User: How does a nanobody hold a helical surface where small greasy spots sit between lysines, glutamates and polar loops? Grease alone leaves the charges unanswered, and charge alone leaves the greasy spots bare. Here are the two chains, each numbered sequentially from its first residue.
Target, acyl carrier protein from Cyclobacterium xiamenense (possibly one domain of it): MGLQRQPMESKFIAIIGYVLELEEQTLELSDRFDAFPEWDSMAQLTLMSELKEKFAFAIEASELRSVETLGELYRRIQAETPKY
Starting nanobody: QVQLQESGGGLVQAGGSLRLSCAVSGSIFRILITDWYRQAPGKQRELVASLSSSGSTNYADSVKGRFTITRDNAKNTVYLQMNSLKPEDTAVYYCHAFVIEYSGGRSLYDYWGQGTQVTVSS

Here is the predicted structure of the unmutated complex.
């Protein structure tokens, strides 16, 4: 689908695709993290680092593992990065 | 190891057109997102247009219908076609790229150009 994405969402999805080594057009905010076999502890640590660097968003590994969908994480980033 | 070089800025009369180019060069594995930002004197830098690797675009409300972002993948060059220019479009325009590069394996970085001035006279 050629739906428009917000620039912050596009950057978030690009980061997820980079971490999981998946193409961003295969990713939707409704996707669950646990549906990706690539979602292992290494991917989680990489994602934590990228979110801190790219969005100034800090999250602990245990908290990250409790997030169910990509969209849930994205909305947390939006809420804690008011001017991004 | 990645460089962005803008070109195509200049002075143009209101109602006119310009096409900005941003050449991306260096140790590029994949360009994920390319953007154009602008900054007018005394104002904050604002996003003008964005293009993802999937072809999704996004435009600031103030430029919708007038500006078009495109990319030539063979040349790793992104373009901003600016039509029906207004004095309010006067700014330094910066390209930005979100890139996977070959540095020490594959690494994800943001890169910015140095900017190109666009001046629209009334």

Reply: That mix is the problem. On the target, Pro7, Ala14 and Ile15 offer apolar surface, Lys11 and Lys54 carry positive charge, and Glu23, Glu24 and Glu50 carry negative charge. The nanobody meets them with its three CDR loops and a little framework. The structures are modelled, and every verdict on binding comes from a computer's scoring of those models, not from an experiment. The starting design is the first reference; a change is carried forward only if it is predicted to beat the reference.

User: Step 1 is in CDR1. Does I33D cost us anything in binding to the target?

Reply: Yes, the prediction is that binding is lost, so the reference stays. The binder's Ile33 lies against the target's Ser10, Lys11 and Ala14. Asp33 has no settled position in the model. Probably a small charged side chain cannot replace the apolar contact, even with a lysine nearby.

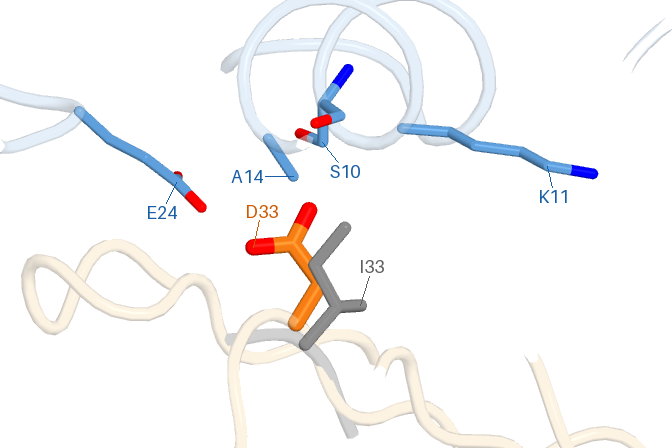
Close-up of I33D, with the old side chain in gray, the new one in orange and the target's Ser10, Lys11, Ala14 and Glu24 in blue. Only one of the repeated predictions is pictured each time, with dashes for its possible hydrogen bonds; the text counts only contacts that most of the models share.

User: Step 2 moves to CDR3. For binding to the target, is the D110N variant an upgrade or a downgrade?

Reply: A downgrade, by prediction, and the reference is unchanged. Asp110 forms a salt bridge with the target's Lys11. Asparagine is nearly the same size but carries no charge, so that salt bridge cannot form, and the model does not place Asn110 reliably. Losing the charge pair is the likely reason.

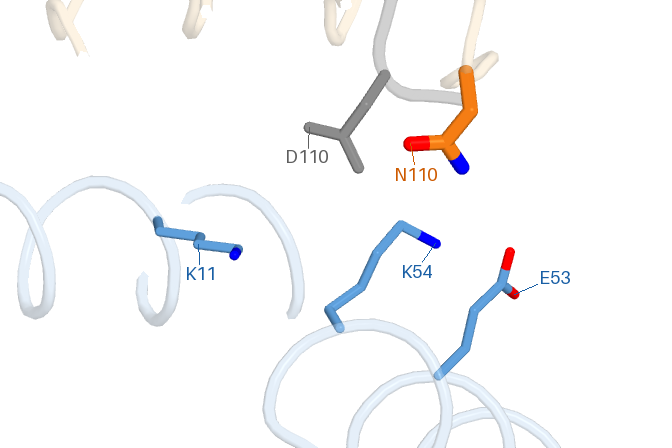
Close-up of D110N, with the target's Lys11, Glu53 and Lys54.

User: Step 3 is in CDR2. Assume N58Y were introduced. Is binding to the target predicted to drop?

Reply: No, it's predicted to rise, and by a large margin, so N58Y joins the reference. Asn58 hydrogen-bonds to the backbone of the target's Arg5 and touches Pro7. Tyr58 gives up that hydrogen bond but keeps the contact with Pro7. A broad aromatic ring probably suits a proline better than a small amide does. Nearby, the binder's Thr57 also gains a backbone-to-backbone hydrogen bond with the target's Leu3.

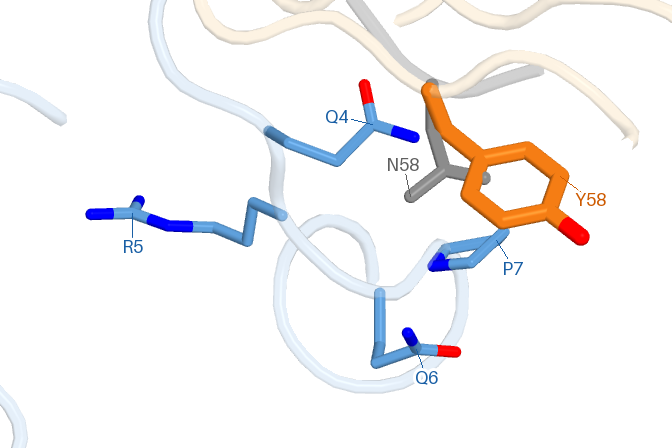
Close-up of N58Y, with the target's Gln4, Arg5, Gln6 and Pro7.

User: Step 4 returns to CDR3. Is this binder improved by L108E?

Reply: It appears not; binding is predicted to worsen severely, and the reference stays. Leu108 rests against the target's Ile15, Tyr18 and Lys54, and its backbone hydrogen-bonds to Lys54. Glu108 has no dependable placement. The likely problem is a charged group where the leucine met largely apolar surface; having Lys54 close by does not rescue it.

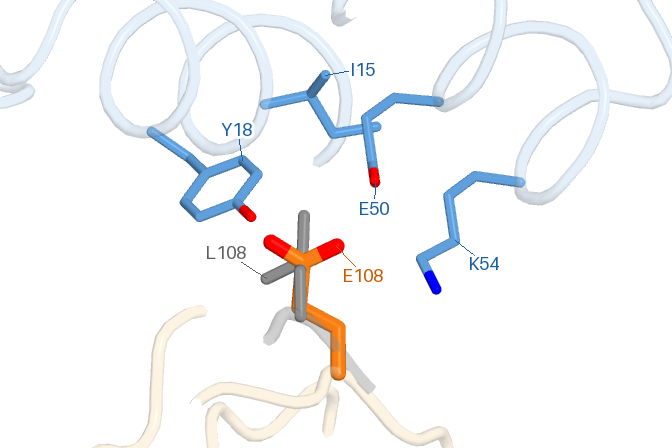
Close-up of L108E, with the target's Ile15, Tyr18, Glu50 and Lys54.

User: Step 5 is S52T, in CDR2. Will it let the binder engage the target more strongly?

Reply: Yes, more strongly, according to the prediction, and S52T is carried forward. Ser52 only grazes the target's Ser10, whereas Thr52 hydrogen-bonds to Glu24. That added polar contact with an acid may be what helps. The surroundings shift too: the backbone of the binder's Tyr59 gains a hydrogen bond to Gln4, while Thr57 loses its bond with Leu3.

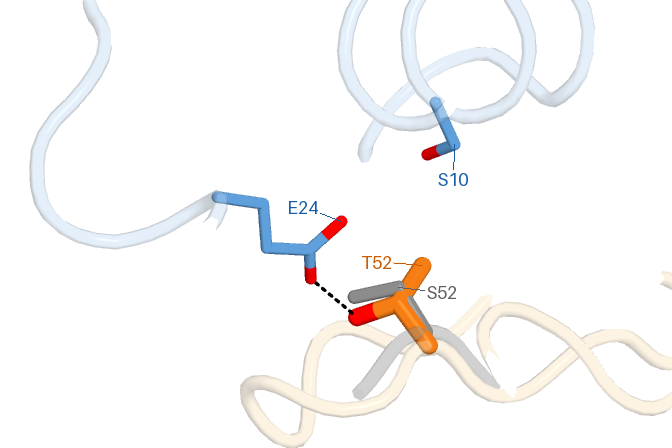
Close-up of S52T, with the target's Ser10 and Glu24.

User: Step 6 is in CDR3. Does I100F cost us anything in binding to the target?

Reply: Yes, a great deal of binding is lost in the prediction, and the reference stays. Ile100 sits against the target's Tyr18, and Phe100 still does. What disappears is a neighbor's contact: the binder's Leu108 no longer packs against Lys54. The bulkier ring may be disturbing the loop around it.

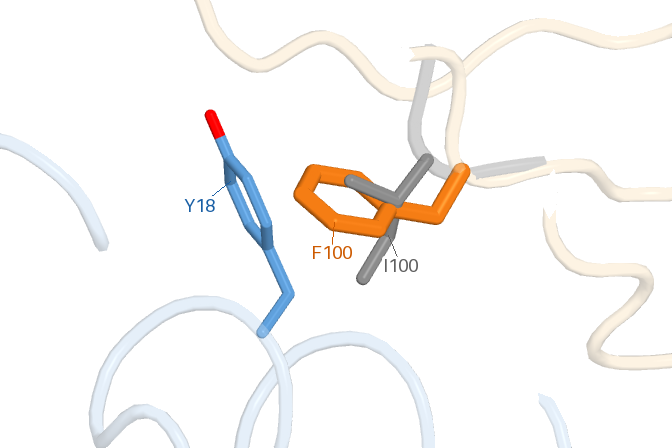
Close-up of I100F, with the target's Tyr18.

User: Step 7 stays in CDR3. For binding to the target, is the F98S variant an upgrade or a downgrade?

Reply: A downgrade, and a steep one in the prediction; the reference does not move. Phe98 covers the target's Lys11, Ala14, Ile15 and Lys54. Ser98 is small and polar, and the model gives it no firm position. The loss of apolar surface is the probable cause.

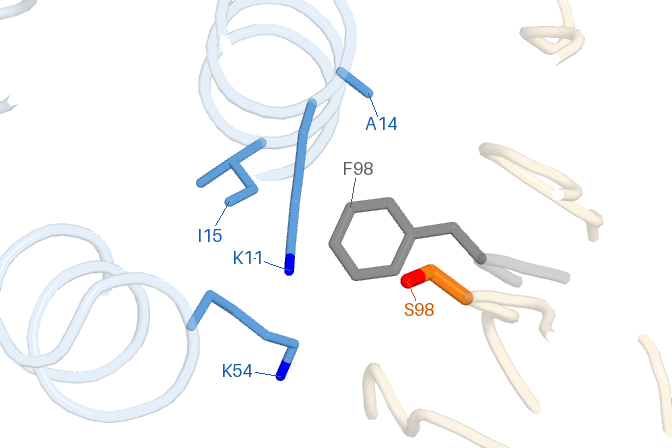
Close-up of F98S, with the target's Lys11, Ala14, Ile15 and Lys54.

User: Step 8 is also in CDR3. Assume R106N were introduced. Is binding to the target predicted to drop?

Reply: No, it's predicted to stay about level, which is not enough to replace the reference. Arg106 hydrogen-bonds to the target's Tyr18 through its backbone, and so does Asn106. Since the contact does not rely on the side chain, a swap there plausibly matters little.

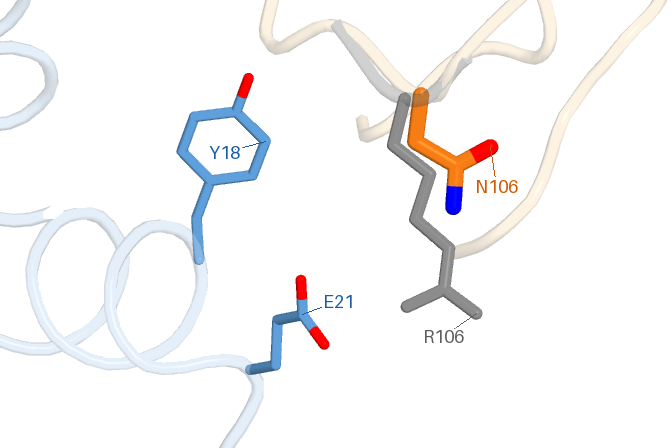
Close-up of R106N, with the target's Tyr18 and Glu21.

User: Step 9 tries another residue at position 98. Is this binder improved by F98L?

Reply: It appears so; binding is predicted to improve, and F98L enters the reference. The contacts at the position itself do not explain it: Phe98 covers Lys11, Ala14, Ile15 and Lys54, while Leu98 only brushes Ala14 and Lys54. The gains are next door, where the binder's Leu108 now reaches Glu50 and Asp110 rests against Lys54. Perhaps a smaller side chain that is still apolar lets its neighbors sit closer.

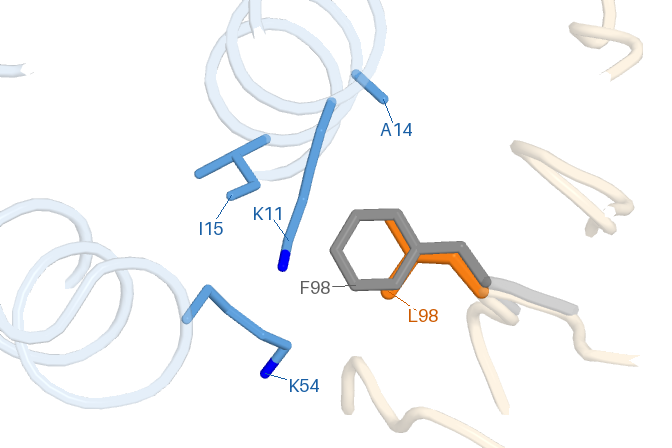
Close-up of F98L, with the target's Lys11, Ala14, Ile15 and Lys54.

User: Step 10 is in CDR2. Will S54H let the binder engage the target more strongly?

Reply: No, less strongly, in the model's estimate, so the reference is kept. Ser54 now hydrogen-bonds to the target's Glu24 through both backbone and side chain, and packs against it. His54 leans on Gln25 instead. Thr52 also loses its hydrogen bond to Glu24, and one gained by the binder's Ser53 does not make up for it. The larger ring probably does not fit where the small serine did.

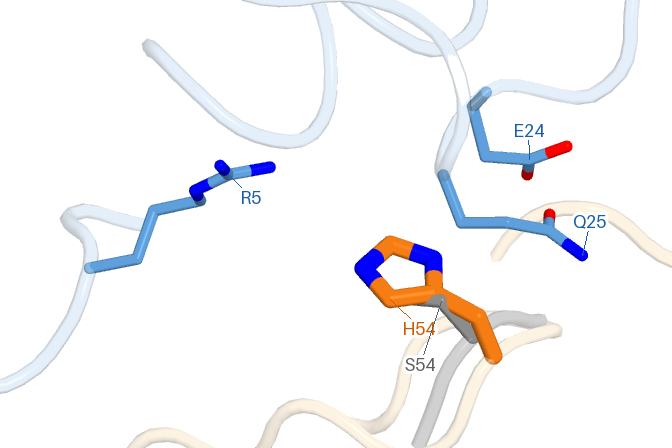
Close-up of S54H, with the target's Arg5, Glu24 and Gln25.

User: Step 11 is in CDR3. Does E101D cost us anything in binding to the target?

Reply: No, it gains binding in the prediction, and E101D is carried forward. The reason is unclear, because neither Glu101 nor Asp101 holds a steady contact with the target. The charge is the same and the side chain slightly shorter, so any effect is presumably indirect. Elsewhere, the binder's Arg30 forms a salt bridge with Glu23, Arg106 adds a side-chain hydrogen bond to the backbone of Tyr18, and packing on Gln4 passes from Tyr58 to Tyr59.

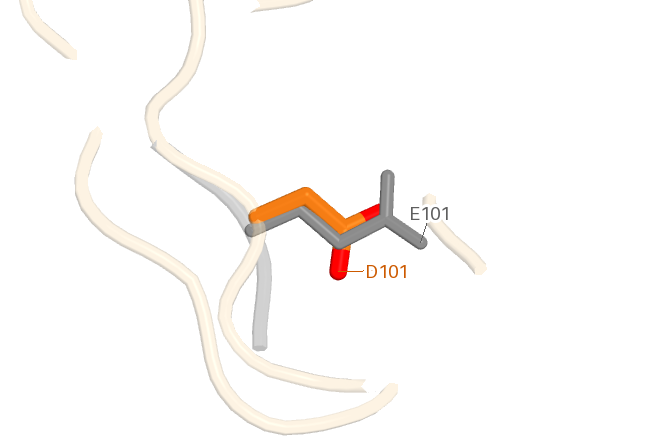
Close-up of E101D, where no target residue is close enough to be drawn.

User: Step 12 goes back to position 33. For binding to the target, is the I33P variant an upgrade or a downgrade?

Reply: A downgrade, predicted to be severe; the reference stays. Ile33 packs on Ser10, Lys11 and Ala14. Pro33 keeps Ser10 and Ala14 but loses Lys11. The hydrogen bonds from the binder's Thr52 and Ser54 to Glu24 vanish as well, with only a backbone one from Ser53 gained. Proline is apolar but stiff, which may upset the neighboring loop.

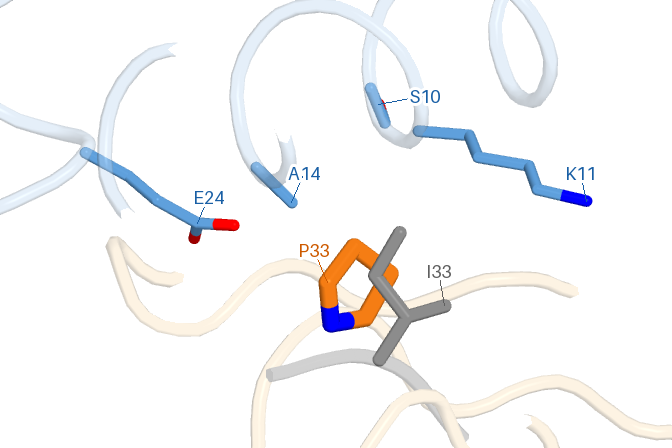
Close-up of I33P, with the target's Ser10, Lys11, Ala14 and Glu24.

User: Step 13 revisits position 58. Assume Y58I were introduced. Is binding to the target predicted to drop?

Reply: Yes, predicted to drop, so Tyr58 remains in the reference. Ile58 actually touches more of the target, meeting Gln4 and Arg5 as well as Pro7, and Leu108 gains a backbone hydrogen bond to Tyr18. But Ser54 loses its packing on Glu24, and Tyr59 its packing on Gln4. Grease alone does not seem to replace the aromatic ring here.

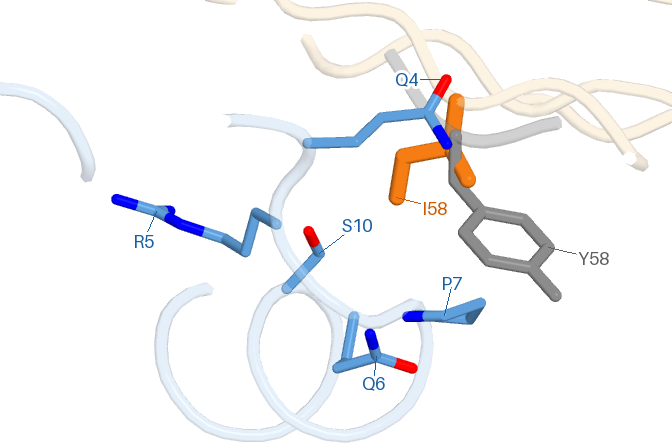
Close-up of Y58I, with the target's Gln4, Arg5, Gln6, Pro7 and Ser10.

User: Step 14 is next door. Is this binder improved by Y59N?

Reply: It appears not; the prediction barely changes, and the reference stands. Tyr59 packs on the target's Gln4 and hydrogen-bonds to it through its backbone. Asn59 loses the packing but keeps the backbone bond, which may be the part that counts.

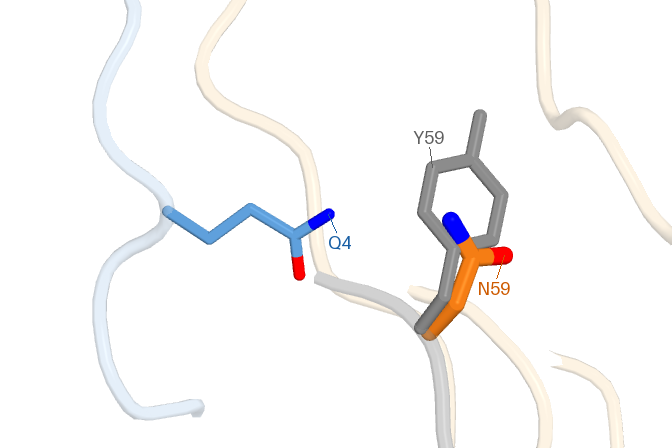
Close-up of Y59N, with the target's Gln4.

User: Step 15 is S53T, also in CDR2. Will it let the binder engage the target more strongly?

Reply: No, about as strongly, as far as the model can tell, and the reference is unchanged. Ser53 has only a fleeting contact with the target's Glu24, and Thr53 has the same. One small hydroxyl side chain replaces another, so little difference is expected.

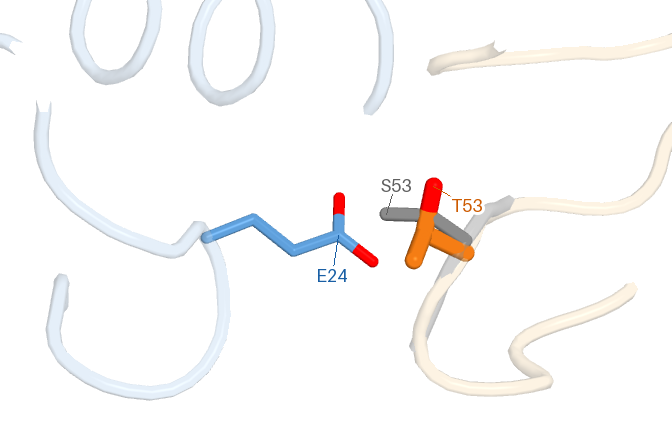
Close-up of S53T, with the target's Glu24.

User: Step 16 is I33R. Does it cost us anything in binding to the target?

Reply: Yes, binding is predicted to fall sharply, and the reference stays. Ile33's contacts with Ser10, Lys11 and Ala14 give way to an arginine the model cannot place with confidence. A long, positive side chain is a poor substitute for apolar packing, especially beside a lysine.

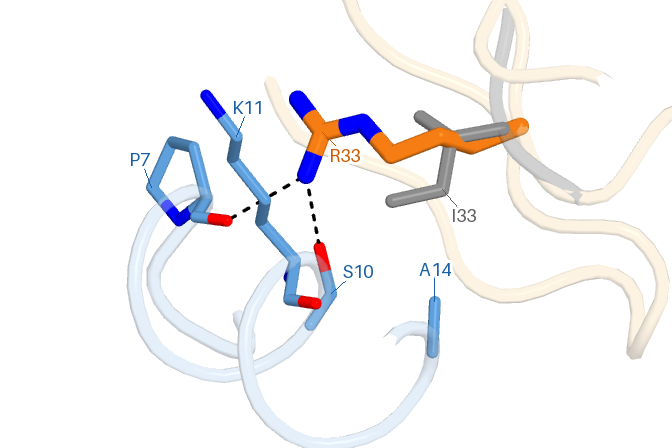
Close-up of I33R, with the target's Pro7, Ser10, Lys11 and Ala14.

User: So which design stands as the best, and how does it compare with the start?

Reply: It is the reference from step 11, carrying S52T, N58Y, F98L and E101D. It is predicted to bind far better than the start, though whether it truly binds is unknown.
Best design: QVQLQESGGGLVQAGGSLRLSCAVSGSIFRILITDWYRQAPGKQRELVASLTSSGSTYYADSVKGRFTITRDNAKNTVYLQMNSLKPEDTAVYYCHALVIDYSGGRSLYDYWGQGTQVTVSS

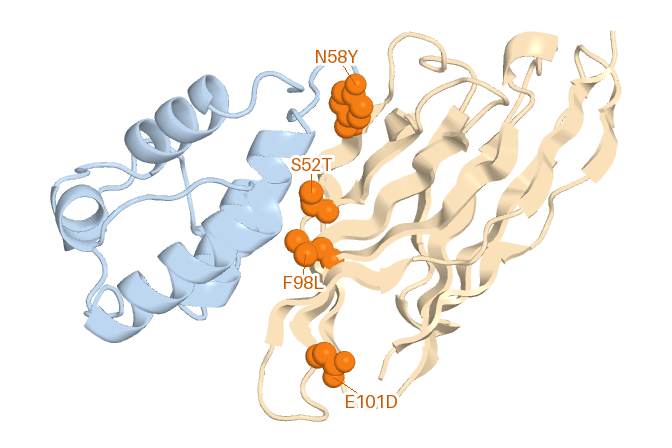
The whole final complex, with the target in pale blue, the binder in pale orange and the changed side chains as orange spheres.

User: What does this target want from a binder, then?

Reply: The predictions favor apolar side chains at the center. At position 33, isoleucine beats aspartate, arginine and proline, so both charge and a stiff replacement are best avoided. Leucine at 108 covers Ile15, Tyr18 and the nearby lysine, and glutamate there is heavily penalized. Position 98 wants something apolar but not large: leucine is favored over phenylalanine, and serine fares badly. At 100, isoleucine is preferred to the bulkier phenylalanine.

At the edge, position 58 favors an aromatic tyrosine against Pro7, over both asparagine and isoleucine. Glu24 is best met by small hydroxyl side chains, threonine at 52 and serine at 54, with histidine at 54 disfavored.

For charge, an acid at 110 is favored over its neutral twin, although its salt bridge with Lys11 is no longer among the final design's main contacts. Arg30 and Arg106 pair with Glu23 and Glu21 in the final model. Asparagine was tolerated at 106, but that was tested before the arginine's side chain took up its later contacts. Aspartate at 101 is favored for reasons the contacts do not show. Positions 53 and 59 seem to tolerate the changes tried.

In short: apolar side chains of the right size in the middle, a tyrosine on the proline, small hydroxyls facing Glu24, and charges only where an opposite charge awaits.